The target is the ATP synthase epsilon chain from Candidatus Pelagibacterales: MADNIHLEIVTPKQVAYSKSVDSVVVSGIEGDMEIFKDHISLITFLKPGKIIAKSGNDSDTFFSTGGTVEFSNNKLSILLDNFFDSTAFQSEELQKLKQNAEKKLNNKEISDEEVYLNNQIIEQINNLKS

The starting design is a 69-residue minibinder: GLSPEALATLESVIEAMARAALEEEAGVSEEIRDRFFDIAIRILRRLGVDITREELREAVREEYERERQ

This is the structural model for those sequences.
């Protein structure tokens, strides 16, 4: 039990998660990565996807559309704009997020970066149902 | 100028806070917003951006007003 990290997930509206865990899998912009105790210091960014907090034989799975990850001194801080735990994967709120992304894709004035982001949001929300 | 990492973080934080403000007609708890700001400012300082809470709050307000239009 001494070999863990402290995970804190915060949005502008809530502290969504604050626990000691064994490791965390994040969907970083360069690919999925798993952060363990004594990982080197890092700051990275999330793409739309899952965050998985692992502790013993259990795991907690969350979804976000993006955010910032900061790790140092065995403390992992994740800033998110949207947070969904597994009970919310079928929620109307998540479906509205998907619908908003689809609506934005119909707007011909959006940037290439916004097109990429909204397609990723849709794809990853669809993957939560599989 | 700002590194790409610092600029991306600053934009992400400002957009997240502005979107939360647009979705909250009754307002958002100051304690939770302060927690988010504190972590964001720490991250930005590690990326070489020395920004005050008031400067960040002003940037969020400007983005909020832009998005309302």
């Amino acid at each position: 039990m001494a070999d863990n990290i402290h995970l804190e997930i915060v949005t502008p509206k809530q502290v969504a998660y604050s626990k000691s865990v064994d490791s965390v899998v994040v969907s970083g912009i360069e690919g999925d990565m798993e952060i363990f105790k004594d990982h080197i210091s890092l700051i990275t960014f999330l793409k739309p996807g899952k965050i998985i907090a692992k502790s013993g034989n259990d795991s907690d799975t969350f979804f976000s559309t993006g955010g910032t990850v900061e790790f140092s001194n065995n403390k992992l801080s994740i800033l998110l704009d949207n947070f969904f735990d597994s009970t919310a994967f079928q929620s109307e709120e998540l479906q509205k997020l998907k619908q908003n992304a689809e609506k934005k894709l119909n707007n011909k004035e959006i940037s290439d970066e916004e097109v990429y982001l909204n397609n990723q949001i849709i794809e990853q929300i669809n993957n939560l149902k599989s | 100028g700002l590194s790409p990492e610092a600029l991306a973080t600053l934009e992400s934080v400002i957009e997240a806070m502005a979107r939360a403000a647009l979705e909250e007609e009754a307002g958002v708890s100051e304690e939770i917003r302060d927690r988010f700001f504190d972590i964001a400012i720490r991250i930005l300082r590690r990326l070489g951006v020395d920004i005050t809470r008031e400067e960040l709050r002003e940037a969020v307000r400007e983005e909020y007003e832009r998005e309302r239009q």

Two binder helices lie against the target's strands and loops. The first meets target F45, D81, P12 and K13. The second covers hydrophobic V10, L79 and I43 on the target and pairs arginines with its acidic E8 and E70. All structures and binding outcomes here are computed predictions, not measurements. Each mutant is built on the incumbent, the best design so far, and all mutations are in the binder.

The first mutant combines E24->F, I43->V and L47->I, and scores far below the starting design. Originally, binder E24 forms a salt bridge with target K13, while binder I43 and L47 rest against the target's own I43. The mutant cannot be placed reliably, so its contacts offer no explanation.

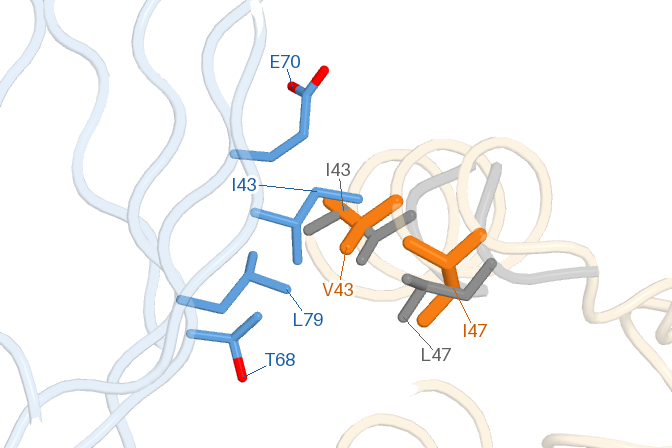
I43->V and L47->I near target I43, T68, E70 and L79, with old side chains gray, new ones orange and target residues blue. Each close-up shows one of several predicted models, with close polar atoms joined by dashes; a bond that most other predictions lack is treated as absent in the text.

A8->R with I32->V gives a predicted gain. Arginine lies against target F45, which alanine hardly reached, and valine keeps the contacts with target K13 and Q14. Binder R35 also picks up target V10. Covering the aromatic ring may help, though neither mutation is tested alone. This mutant becomes the incumbent.

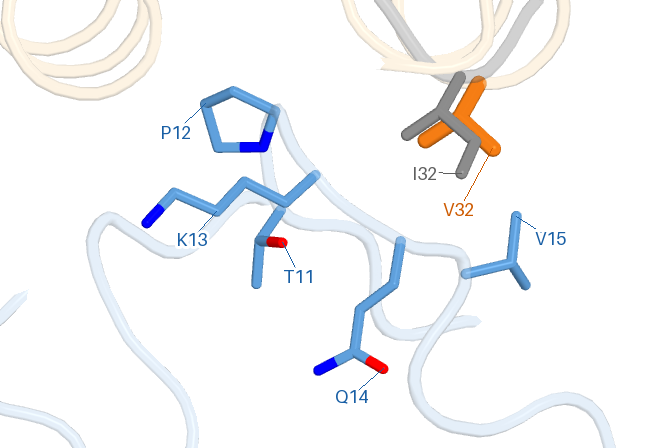
I32->V beside target K13 and Q14.

With I43->V and L47->I, now without the mutation at 24, the modelled interface deteriorates sharply. Valine, a carbon shorter, retains target E70 but loses target I43, T68 and L79. Binder I47 adds target F45 while binder R8 loses it. Thinner hydrophobic packing may contribute in this combination, and the pair is dropped.

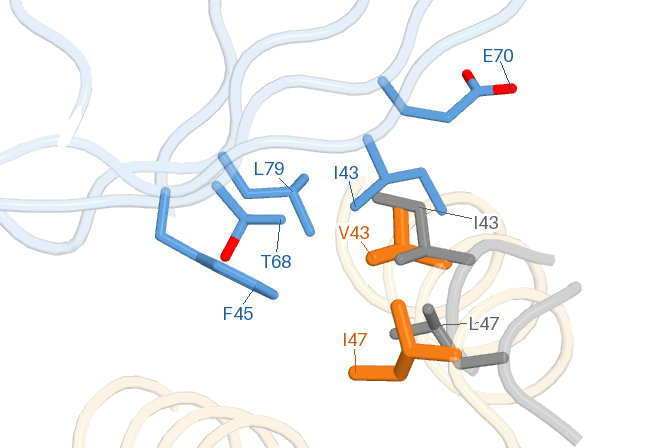
I43->V and L47->I among target I43, F45, T68, E70 and L79.

The mutant carrying R35->M and F36->L is predicted to bind much more weakly, and it has no dependable bound structure. Methionine cannot replace the salt bridge to target E8, and leucine lacks the broad ring that spans target V10, T11, P12 and L79. Either could matter.

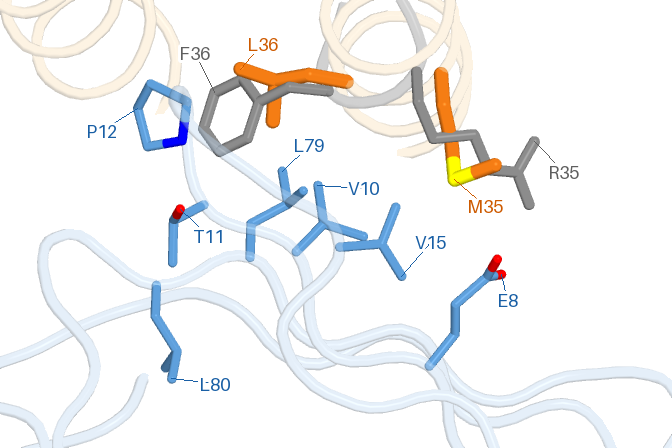
R35->M and F36->L facing target E8, V10, P12 and L79.

Together, R8->K, E24->Q, F36->M and R42->E produce a large predicted loss. Placement is again uncertain, leaving only the old contacts as clues. The ring at binder position 36 is gone, and an acid replaces the arginine that paired with target E70, possibly causing repulsion.

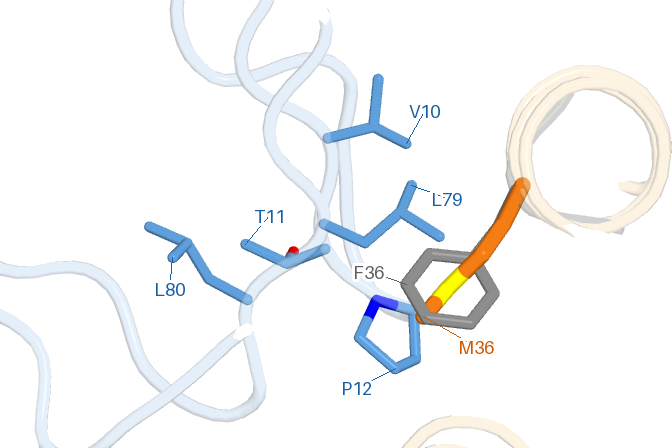
F36->M near target V10, T11, P12 and L79.

T9->V alone improves the modelled interface and is carried forward. Threonine only grazed target F45 and T68, whereas valine settles against F45. Exchanging a hydroxyl for a methyl preserves the branched shape and probably gives the ring a better nonpolar partner.

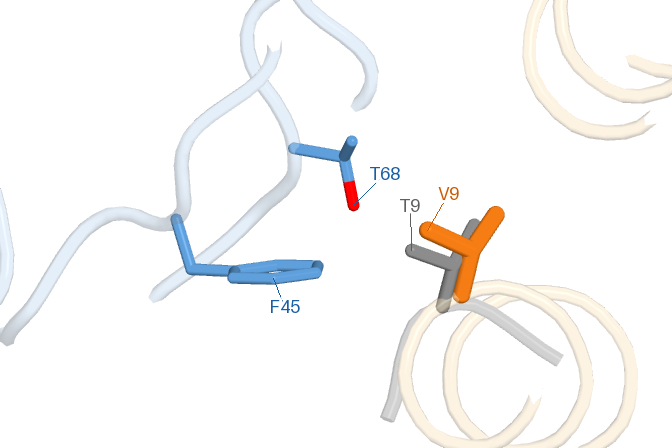
T9->V beside target F45 and T68.

E5->K plus E23->L scores about level with the incumbent, which stays. Lysine keeps target F45 and adds packing and a backbone hydrogen bond at target I43. Meanwhile, target K13 loses its salt bridge to binder E23 and its contact with binder A20. These effects may cancel.

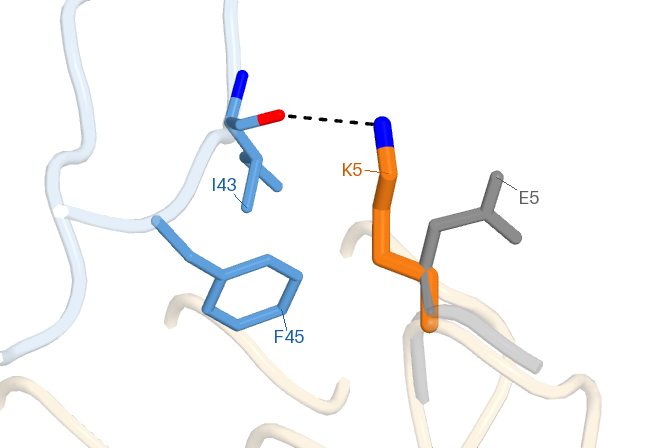
E5->K next to target I43 and F45.

Combining E5->I, R35->Y and I43->F brings a predicted loss. Phenylalanine reaches further, to target S77 and L79, but tyrosine trades the salt bridge with target E8 for a hydrogen bond and packing. Binder positions 5 and 9 also let go of target F45. The added bulk apparently fails to make up for what is lost.

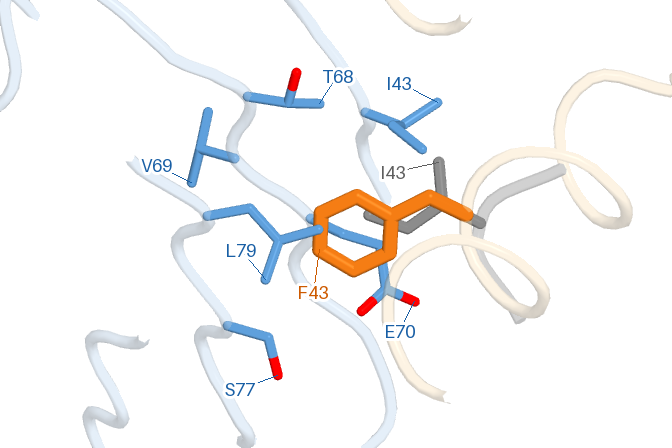
I43->F among target I43, T68, E70, S77 and L79.

V32->I with F36->Q scores far below the incumbent. Isoleucine adds target P12, but glutamine holds only target P12 and L79, giving up V10 and T11. A polar amide on this largely nonpolar patch is the likelier cause.

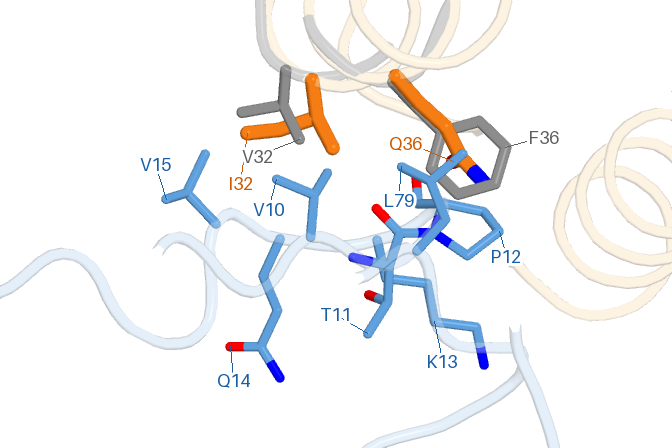
V32->I and F36->Q along target V10 to V15 and L79.

F36->Y, I39->F and R42->N leave predicted binding about unchanged and are not kept. Tyrosine preserves the old ring's contacts, binder F39 extends to target E8 and S77, and binder S12 gains a hydrogen bond to target D81. This may offset the shorter asparagine's loss of the salt bridge to target E70 and hydrogen bond to target S77.

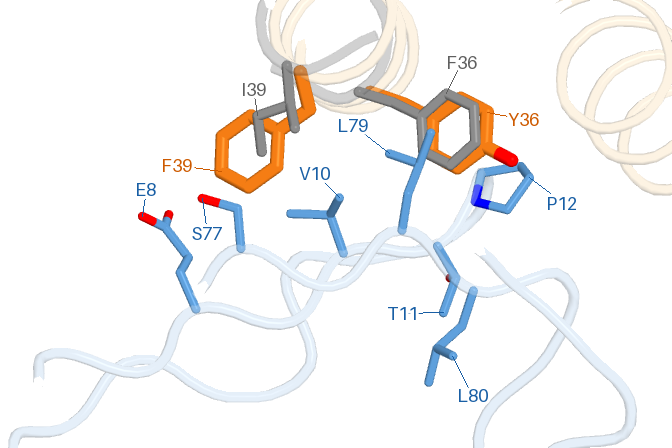
F36->Y and I39->F over target E8, V10, P12, S77 and L79.

A mutant with R33->I, F36->W and I43->V roughly ties with the incumbent, without replacing it. Binder I33 makes no lasting contact, tryptophan covers the same patch as phenylalanine, and valine loses target T68 but keeps target I43 and E70. Valine at 43 is therefore tolerable in some settings, perhaps helped here by the larger ring.

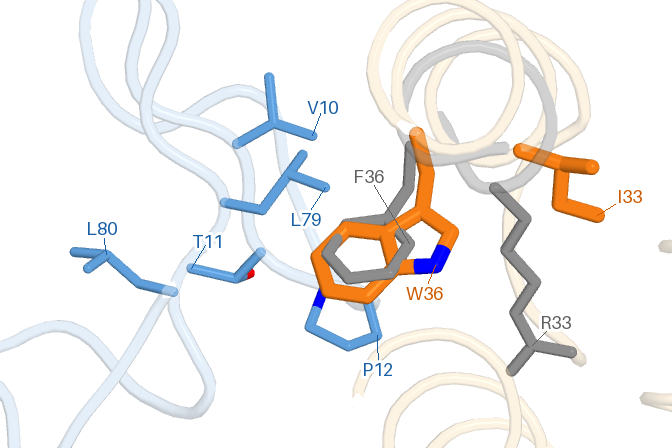
R33->I and F36->W near target V10, T11, P12 and L79.

R8->I makes no clear difference to predicted binding, so arginine stays. Both side chains lean on target F45, suggesting that this contact depends on packing more than on charge.

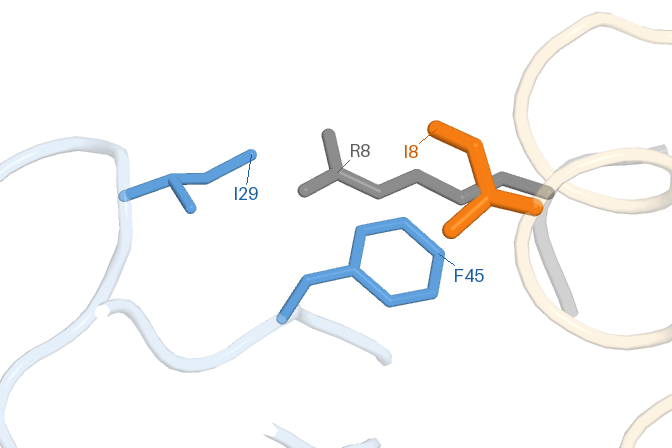
R8->I beside target I29 and F45.

With S12->E, V28->I and I43->M, the binder is predicted to bind more tightly and becomes the incumbent. Glutamate reaches target T68 with a hydrogen bond, while binder I28 withdraws from target K13. Flexible methionine keeps target T68 and E70 and exchanges target I43 for L79. The new bond or the shifted packing could explain the gain.

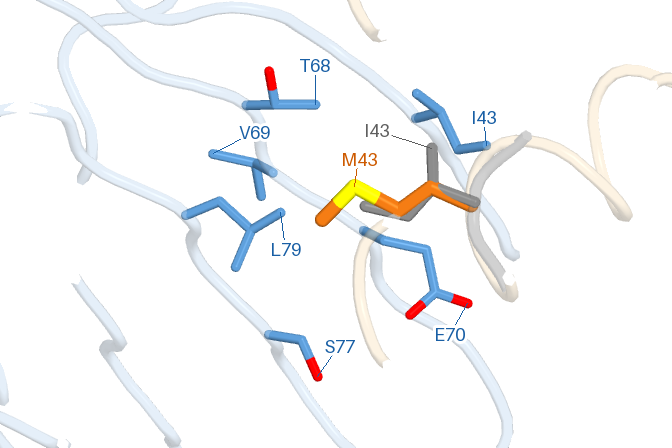
I43->M among target I43, T68, E70 and L79.

A16->L, R19->Q, R42->P and L47->F cause a large predicted loss. Although phenylalanine adds target F45, binder position 19 loses its salt bridge to target D81, position 42 loses target E70 and S77, and E12 loses its bond to target T68. Proline, which lacks a backbone amide hydrogen, may also disrupt the second helix.

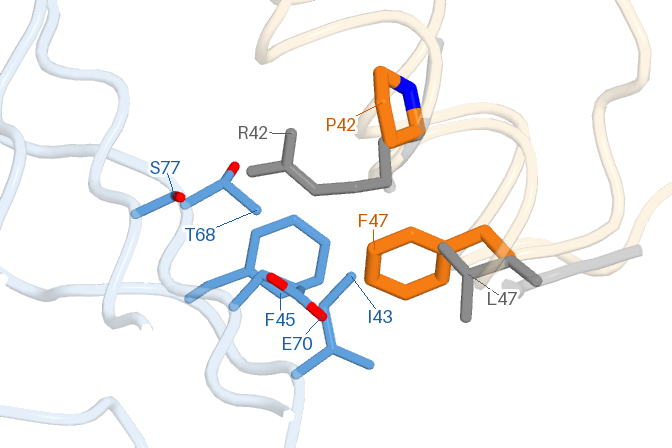
R42->P and L47->F near target I43, F45, E70 and S77.

On its own, A16->E scores below the incumbent. Both residues sit against target D81, so the likely cost is placing one negative charge beside another.

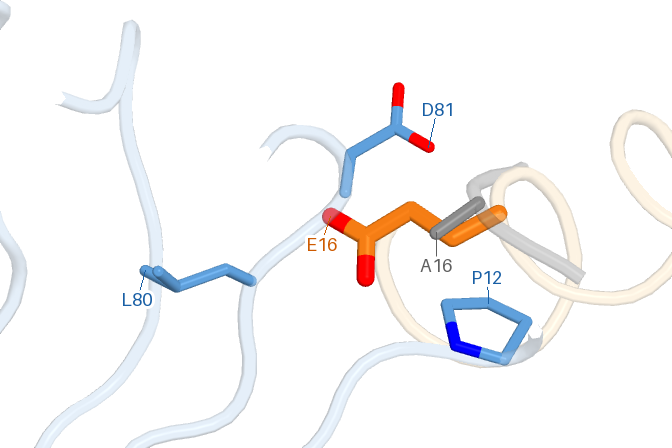
A16->E next to target P12, L80 and D81.

The modelled interface improves with E5->R, A21->L, V32->I and I51->V, and all four are kept. Arginine retains target F45 and donates a hydrogen bond to the backbone of target I43. Binder I32 keeps the same partners, L21 and V51 have no persistent target contact, and R19 and R46 add packing against target D81 and E70, respectively. The new bond may help, but lysine made it earlier in a mutant with no net gain, so the credit remains unassigned.

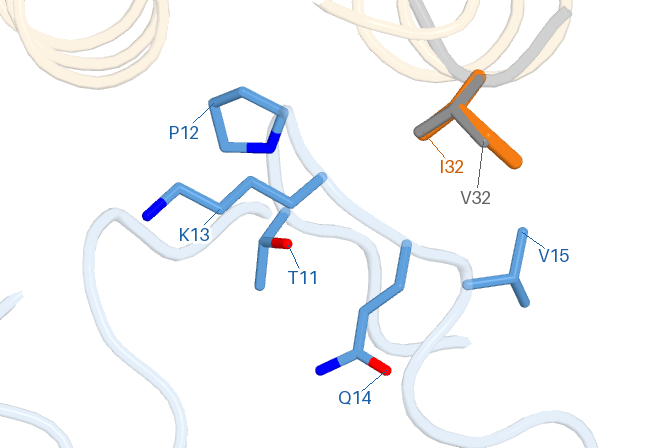
V32->I beside target P12, K13 and Q14.

Pairing V13->F with R35->K yields a mutant predicted to bind far more weakly. Lysine preserves the salt bridge to target E8 and adds packing, while position 13 loses only a glancing contact with target L79. These contacts do not explain the result. Phenylalanine might disturb the binder's own fold.

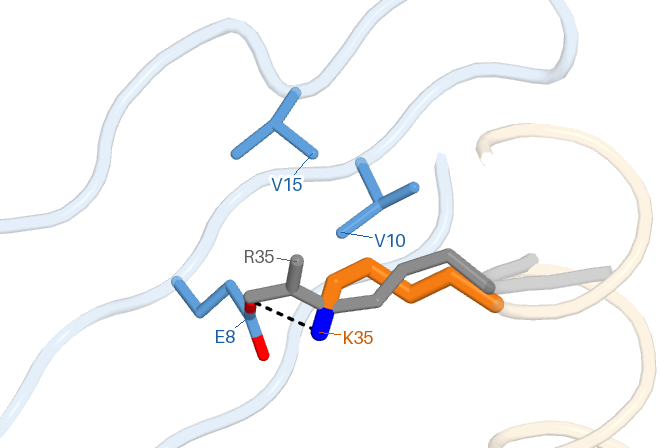
R35->K facing target E8, V10 and V15.

Under E24->K, I28->P and F36->V, the modelled interface deteriorates. Proline rests on target P12, but the charge reversal removes a salt bridge to target K13, and valine merely brushes the patch that phenylalanine filled. Both losses plausibly contribute.

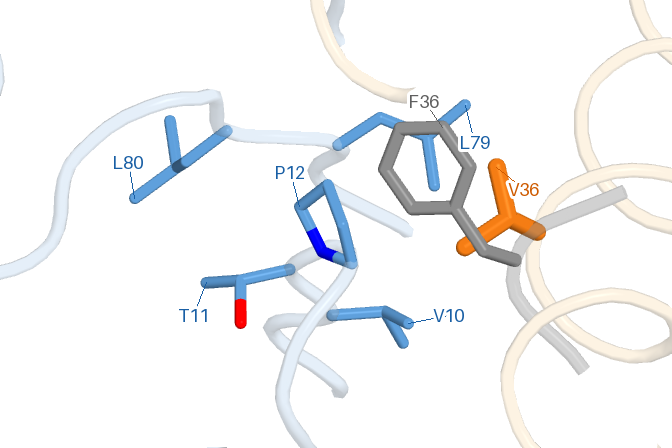
F36->V near target V10, T11, P12 and L79.

The best design overall carries E5->R, A8->R, T9->V, S12->E, A21->L, V28->I, I43->M and I51->V, with position 32 back at isoleucine. It scores far above the start, and its interface is modelled with confidence.

Its sequence is: GLSPRALRVLEEVIEAMARALLEEEAGISEEIRDRFFDIAIRMLRRLGVDVTREELREAVREEYERERQ

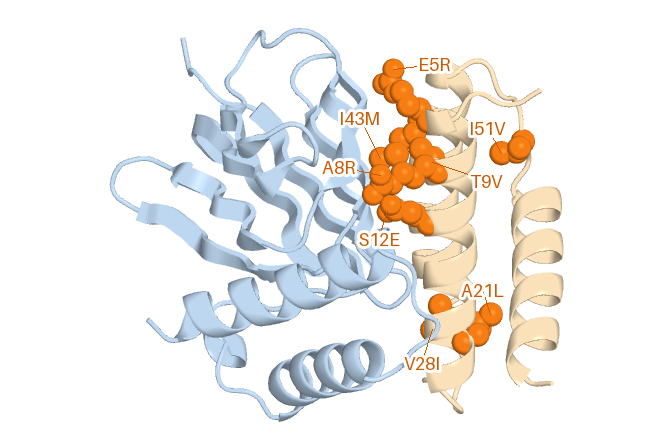
The whole final complex, with the target pale blue, the binder pale orange and side chains that differ from the start as orange spheres.

Against this target, the predictions favor a hydrophobic core bordered by complementary charges. Binder position 36 does best with an aromatic ring over target V10, T11, P12 and L79: mutants with tyrosine or tryptophan hold level, while all those with nonaromatic replacements fall behind, though always alongside other mutations. Binder I39, M43 and L47 extend this core toward target I43. Around target F45, the models prefer valine to threonine at binder position 9, accept arginine or isoleucine at 8, and accommodate a long hydrogen-bond donor at 5.

At the border, the favored design pairs binder R19 with target D81, R35 with target E8, R42 and R46 with target E70, and E23 and E24 with target K13. Some of these pairs can be lost without a predicted penalty when other contacts are gained. The predictions argue against an acid at binder position 16 and, less directly, against proline in the second helix, a bulky residue at 13, replacing R35, and combining valine at 43 with isoleucine at 47.